Substitutions in an antibody Fv against a Chitinilyticum DUF1828 protein

The target was a DUF1828 domain-containing protein from Chitinilyticum, and the sequence used may be just one domain of it.

Target sequence: MHNDIELIFSPLQQKYTENDQTVEVCIYRLPDSGWTLEVVDQYNNSTIFDGEFESDQDAFDLFLSEIREQGIESFIGLAPGVVVH

Starting antibody Fv: VH: EVQLQESGPSLVKPSQTLSLTCSVTGDALAAGMISWIRKFPGNKLEYMGYIRLIGRTNYHPSLKSRISITRDTSKNQHYLQLSSVTTEDTATYYCANEFGTYWGEGTLVTVSA VL: DIVLTQSPATLSVTPGDSVSLSCRASQSVFKKLHWYQQKSHESPRLLIKYASTLASGIPSRFSGSGSGTDFTLSINSVETEDFGMYFCQQSFSNPYTFGGGTKLEIK

In silico complex, binder last:
Amino acid sequence: MHNDIELIFSPLQQKYTENDQTVEVCIYRLPDSGWTLEVVDQYNNSTIFDGEFESDQDAFDLFLSEIREQGIESFIGLAPGVVVH
Amino acid sequence: EVQLQESGPSLVKPSQTLSLTCSVTGDALAAGMISWIRKFPGNKLEYMGYIRLIGRTNYHPSLKSRISITRDTSKNQHYLQLSSVTTEDTATYYCANEFGTYWGEGTLVTVSA
Amino acid sequence: DIVLTQSPATLSVTPGDSVSLSCRASQSVFKKLHWYQQKSHESPRLLIKYASTLASGIPSRFSGSGSGTDFTLSINSVETEDFGMYFCQQSFSNPYTFGGGTKLEIK
């Protein structure tokens, strides 16, 4: 049977927009694990943060900290075909 | 402790579909997330694609029309299918978990008439 | 695609030397740059994740630095088990890409 994994999603999961750029902030866990933070851009690039968080708020706070330090562009990869070498 | 092991045929003919299985033991998170990487003759590595725990896949654009990465979480197995193979697909194929902390032993697949 | 250029291609050293391996990205990957080691007839193993974080079980003689486009893997006092291939890999943008590798060999 090819059923997907049963995940528990945080109510803090959201689309987050800054400077007309939007990322999907995914916060989820398995029933017996801590929370995982995953940030997904419009091109389906995924950033997963190392480790698990004790609370979903800790995960979201780290996301906000990364936005403050490096900007939303640190989560947004290249549009397909942007750079030629 | 996570262990990964690739399995499948070592010889595939051109135009056929290459099918590999990655069997995962240990961490439940590793059973839900796997990347496929191949190493060509000459030691060049290519990140073929991956499936995230939430079920999203990302594929190398040059492979997108021929590749499928799937999983069966009840068996702790992940699957790679690559259709319409040519001799240029001859490589050692690896599965690896999140961040590449654990890699399988690799399996050499030769595409030859 | 983001191109990762590793230099030098080959580095010949005597055990006990300290060395630095370079990886340059064709555009910023922020800190989403990882380093792997692959010895002959073995699978790759992760050394450094996110530019500077030492992977579990990796000796402290390995360290990483850099951000943006220029990254360095450093090995303080090379040991005989360190000889082999070293690859950098970016996870900032699809497709994820590897550098061409640096071969660390005994002089």

The site centred on a target strand running from N44 to I48 and the loop after it, including D50 and E52. On one side the heavy chain covered I5, L7 and Y28, and on the other the light chain lay against E73 to L78. All structures and binding effects here were inferred by computation, not observed.

Numbering is sequential along each chain and follows no antibody scheme. Binder residues are marked heavy or light, and unmarked residues belong to the target. Each trial was made on the baseline, the best design up to that point.

Trial 1 made light F30M in CDR-L1, and the predicted verdict was a greatly impaired binder. The phenylalanine had rested against E73 and S74 on a target helix. Methionine touched Q70 and S74 instead, while light K32 lost its hydrogen bond to the S74 backbone and heavy-chain contacts with N3 and D50 also disappeared. A broad, rigid ring may have seated this loop better than a flexible chain could. The starting design remained the baseline.

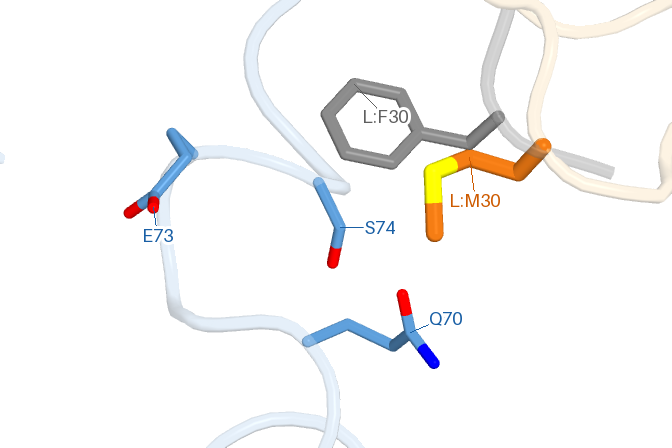
Light F30M beside Q70, E73 and S74, with the old side chain in gray, the new one in orange and target residues in blue. These views use one predicted model apiece and draw its polar contacts as dashes; the description keeps to bonds found in a majority of the models.

Trial 2 introduced heavy L29K in CDR-H1, which was predicted to rank above the baseline as a binder. Leucine had lain against L30 and E52. Lysine formed a hydrogen bond to T36 and a salt bridge with E52, although heavy T73 lost its bond to the N3 backbone. A long side chain with a positive tip plausibly suited this acidic edge, but that did not establish charge as the cause. The substitution was carried forward.

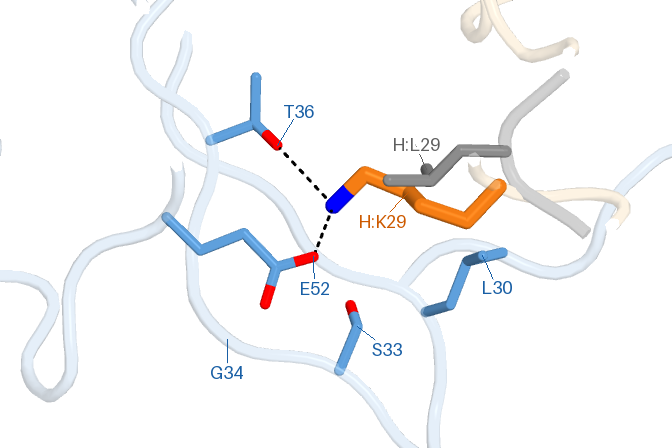
Heavy L29K with target L30, S33, G34, T36 and E52.

In trial 3, light F30N/S93V seemed, by prediction, to hurt binding greatly. The small, polar asparagine only grazed Q70 and S74. In CDR-L3, valine kept the serine's contact with G77 but had no hydroxyl to bond with the L78 backbone. Light I2 also left L78, and heavy K29 and heavy N58 lost hydrogen bonds. The damage could not be divided between the substitutions, though it agreed with the earlier cost of removing the ring. Both were discarded.

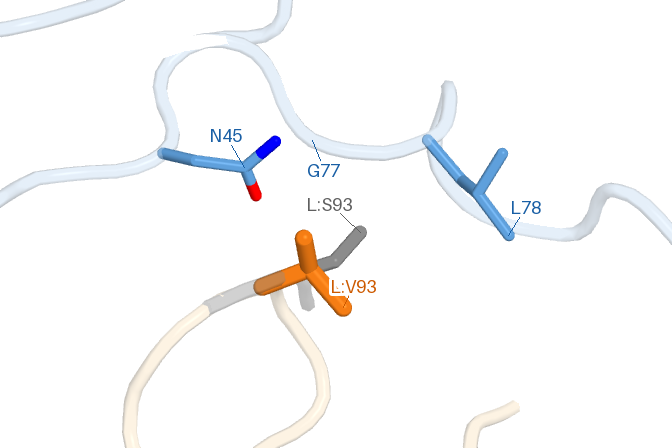
Light S93V with target N45, G77 and L78.

In trial 4, with light Q27W/Y50M, modelled recognition of the target was better. In CDR-L1, glutamine had touched L78, and the larger tryptophan covered both L78 and V84. Light D1 gained backbone-to-backbone hydrogen bonds with V82 and V84, and light S26 bonded to the V84 backbone. In CDR-L2, methionine gave up the tyrosine's bond to the I48 backbone and found no lasting partner. Capturing the target's hydrophobic tail was a plausible explanation, but neither substitution was tested alone. Both entered the baseline.

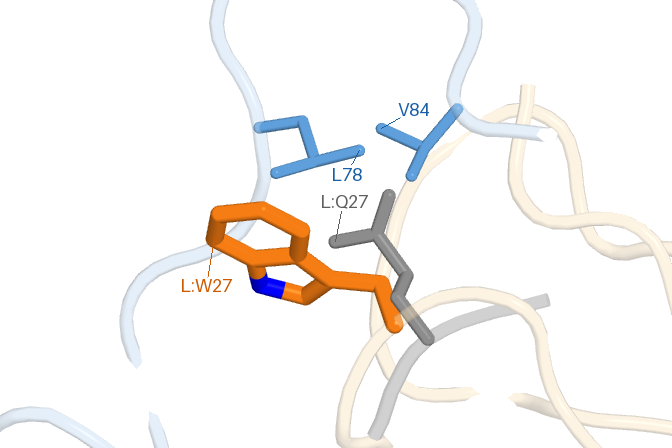
Light Q27W with target L78 and V84.

With heavy Y50Q installed in CDR-H2, trial 5 gave what was expected to be an equivalent binder. The tyrosine had only brushed S46, and glutamine made no persistent contact. Around N44, heavy R52 gained a hydrogen bond as heavy N58 lost one, and heavy T73 came against D4. The ring apparently contributed little, and the baseline stood.

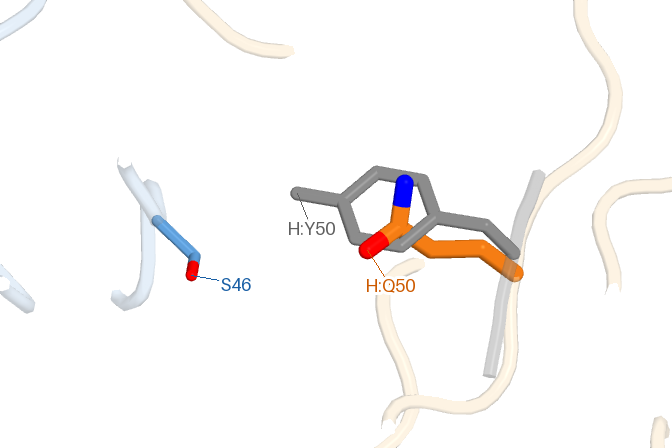
Heavy Y50Q with target S46.

Trial 6 examined heavy K29R/R52E, and predicted binding held. Arginine at heavy 29 stayed against L30 but traded T36 and E52 for a salt bridge with D32. In CDR-H2, heavy R52 had paired with E38, bonded to N44 and touched S46. Glutamate put a negative charge near E38, normally unfavorable, but bonded to S46 and touched I48. Heavy R56 took over the E38 salt bridge, which may have cushioned the reversal. Neither substitution was kept.

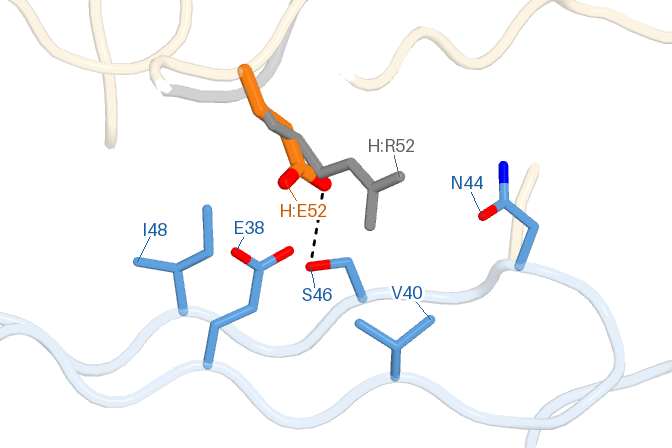
Heavy R52E with target E38, V40, N44, S46 and I48.

Trial 7 made heavy E98F in CDR-H3, and the computed verdict was an improved binder. The glutamate had touched I48 in the starting design but had no reliable partner in the baseline. Phenylalanine settled against I48, and a nonpolar ring probably suited that isoleucine better than a carboxylate, which is costly to remove from water. Farther away, heavy I54 and heavy T73 gained backbone hydrogen bonds to N3 and D4, while heavy D72 approached the like-charged D4 and heavy N58 lost a bond to N44. This became the baseline.

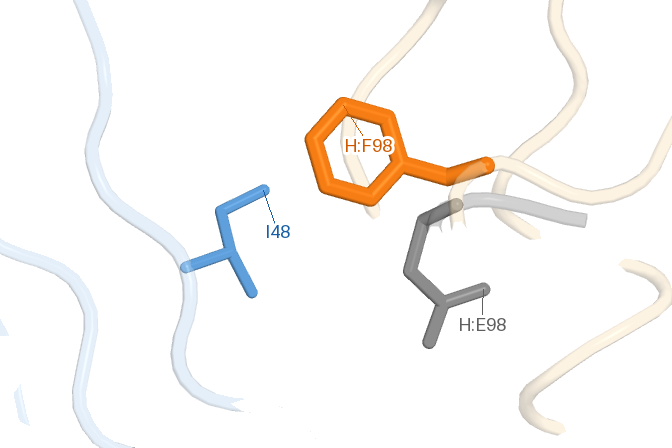
Heavy E98F with target I48.

Trial 8 introduced light K49R in the framework, which was predicted to rank alongside the baseline. Lysine and arginine each formed a salt bridge with D50. Either positive group apparently served, and the lysine stayed.

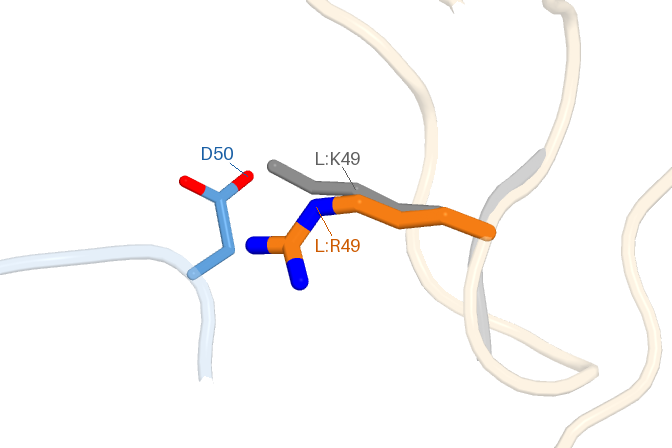
Light K49R with target D50.

In trial 9, heavy R52L seemed not to matter for predicted binding. Leucine gave up the arginine's contacts with E38, N44 and S46 and leaned on I48. Heavy L53 and heavy I54 added packing against I5 and F9, while heavy R56 lost its bond to N44. Nonpolar contact may have offset the polar losses, so the salt bridge looked dispensable. The baseline was unchanged.

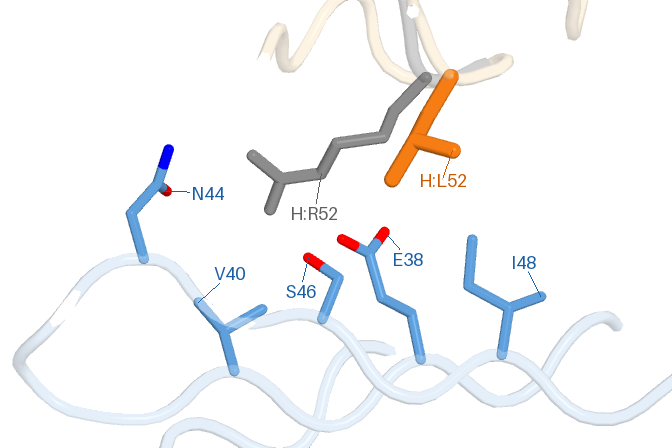
Heavy R52L with target E38, V40, N44, S46 and I48.

In trial 10, with heavy F99A in CDR-H3, modelled recognition was poorer. The phenylalanine had spread across I48, F49 and D50, whereas alanine's methyl group scarcely reached D50. The loss of covered surface probably explained the decline, and the substitution was dropped.

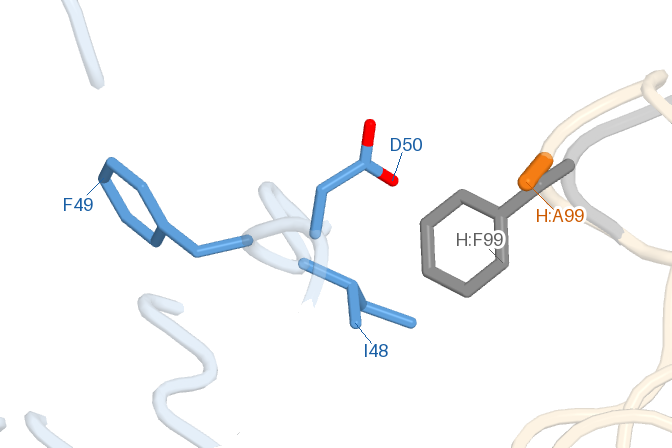
Heavy F99A with target I48, F49 and D50.

With heavy F99L installed, trial 11 gave what was expected to be an inferior binder. Leucine only skimmed I48 and D50 and missed F49, while heavy R52 left S46 and heavy R56 lost its bond to N44. Taken with alanine, this suggested that hydrophobicity was not enough and that the ring's reach and flat shape mattered. The phenylalanine stayed.

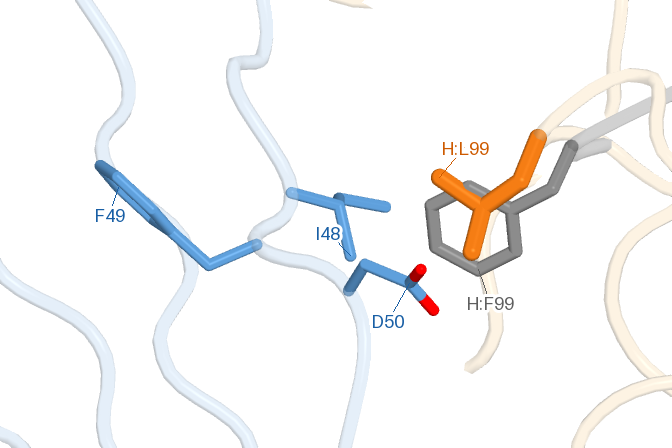
Heavy F99L with target I48, F49 and D50.

Trial 12 examined heavy G32S with light S93T, and predicted binding held. The CDR-H1 glycine had been only marginally near I5, and serine found no regular partner. Threonine in CDR-L3 preserved the G77 contact and the bond to the L78 backbone, adding a bond to N45 and packing on L78. Unlike valine, it retained a hydroxyl. Heavy R52 left S46, and with no net benefit the pair was set aside.

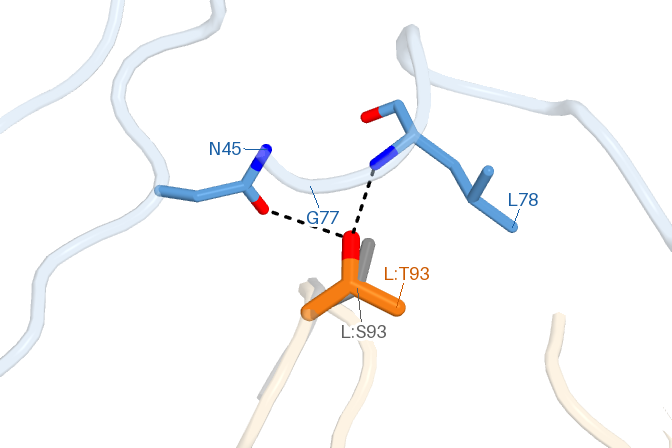
Light S93T with target N45, G77 and L78.

Trial 13 made heavy I54L in CDR-H2, and the predicted verdict was an equivalent binder. Isoleucine had sat against L7 and Y28, its backbone bonded to N3. Leucine lost that bond but extended the packing to F9 and C26. Heavy R52 gained contacts with S46 and I48, and heavy R56 lost its bond to N44. These exchanges may have cancelled out, and the baseline stood.

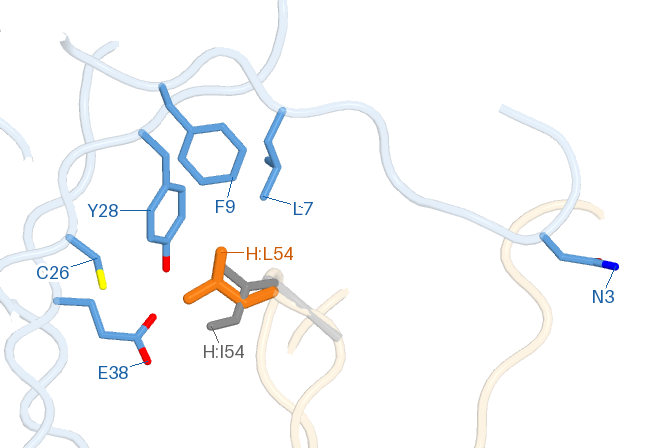
Heavy I54L with target N3, L7, F9, C26, Y28 and E38.

Trial 14 introduced heavy A28S/I54M, which was predicted to rank level with the baseline. Alanine and serine in CDR-H1 both lay at the fringe of L30. Methionine reproduced the isoleucine's packing on L7 and Y28 and its backbone bond to N3. The interface scarcely changed, and neither substitution was adopted.

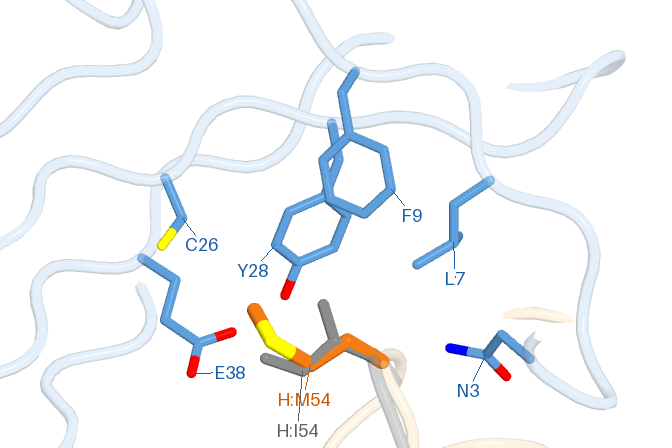
Heavy I54M with target N3, L7, F9, C26, Y28 and E38.

In trial 15, heavy I54M alone seemed to make no difference to computed binding. It kept the N3, L7 and Y28 contacts and also reached F9. This hydrophobic patch appeared to accept several nonpolar shapes without rewarding extra reach, so isoleucine remained.

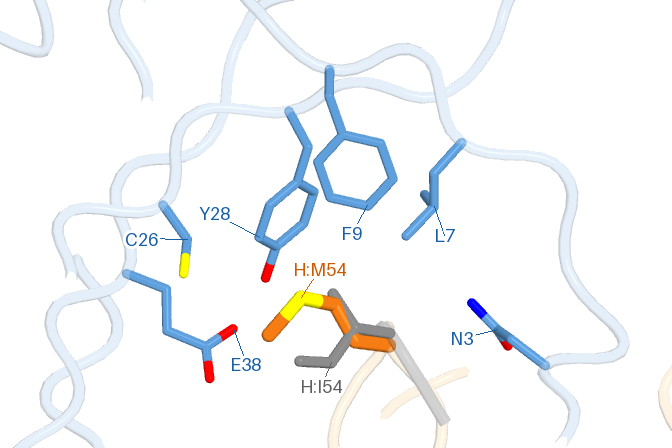
Heavy I54M with target N3, L7, F9, C26, Y28 and E38.

In trial 16, with heavy K29I, modelled recognition was intact. Isoleucine replaced the T36 hydrogen bond and E52 salt bridge with packing on L30 and E52, and heavy D27 came near the like-charged E52. A positive charge was therefore apparently optional here. Isoleucine's contacts resembled those of the original leucine, so they did not explain why lysine had beaten one and merely tied the other. Lysine was retained.

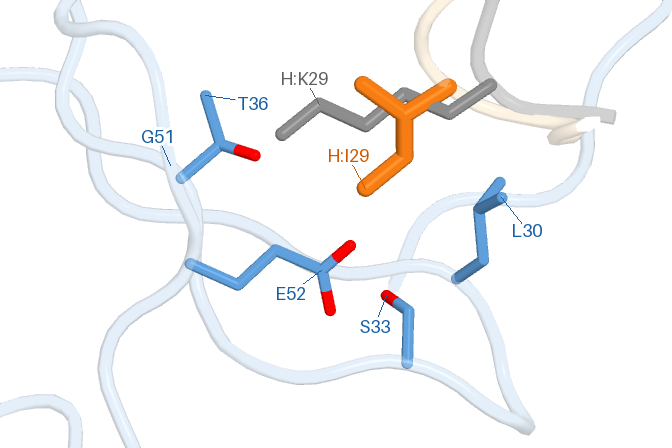
Heavy K29I with target L30, S33, T36, G51 and E52.

With heavy K29I/R52P installed, trial 17 gave what was expected to be a comparable binder. Isoleucine lay against L30, S33 and E52, while proline abandoned E38, N44 and S46 and only grazed I48. Heavy I54 and heavy R56 added packing on F9 and N44, and heavy D27 again neared E52. Even together, the lost salt bridges appeared expendable, perhaps offset by the new packing. The baseline stood.

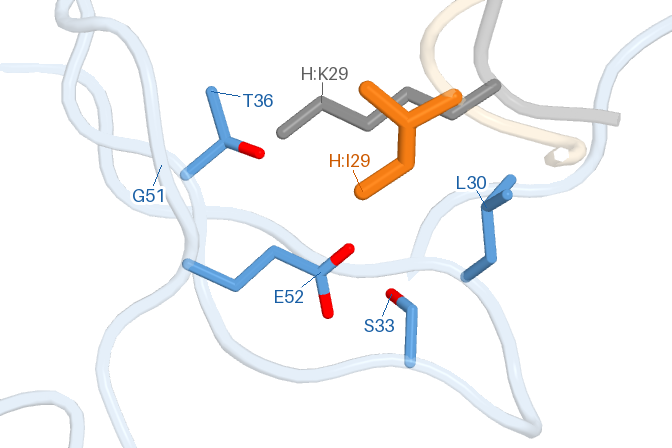
Heavy K29I with target L30, S33, T36, G51 and E52.

The best design overall came from trial 7 and carried heavy L29K/E98F and light Q27W/Y50M. It was predicted to bind far better than the start, with a confidently modelled interface.

Final design: VH: EVQLQESGPSLVKPSQTLSLTCSVTGDAKAAGMISWIRKFPGNKLEYMGYIRLIGRTNYHPSLKSRISITRDTSKNQHYLQLSSVTTEDTATYYCANFFGTYWGEGTLVTVSA VL: DIVLTQSPATLSVTPGDSVSLSCRASWSVFKKLHWYQQKSHESPRLLIKMASTLASGIPSRFSGSGSGTDFTLSINSVETEDFGMYFCQQSFSNPYTFGGGTKLEIK

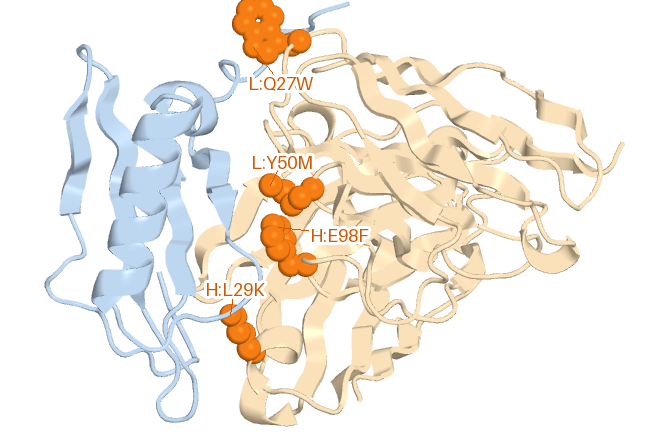
The whole final complex, with the target in pale blue, the binder in pale orange and side chains that differ from the start as orange spheres.

The predictions favored aromatic side chains at the positions that appeared to carry the interface: heavy F98 on I48, heavy F99 across I48 to D50, and light F30 on the helix around S74. Light W27 on L78 and V84 was also favored, though only as part of a pair. The best design kept a hydroxyl at light 93 for the L78 backbone and a positive group at light 49 for D50, but neither was shown to be essential.

Elsewhere the target was more permissive. Heavy 54 accepted isoleucine, leucine or methionine, heavy 29 did as well with isoleucine as with lysine, and heavy 52 did not need its charge. What the predictions disfavored was a smaller or more flexible replacement for the rings at light 30 and heavy 99, or a glutamate in place of the ring beside I48.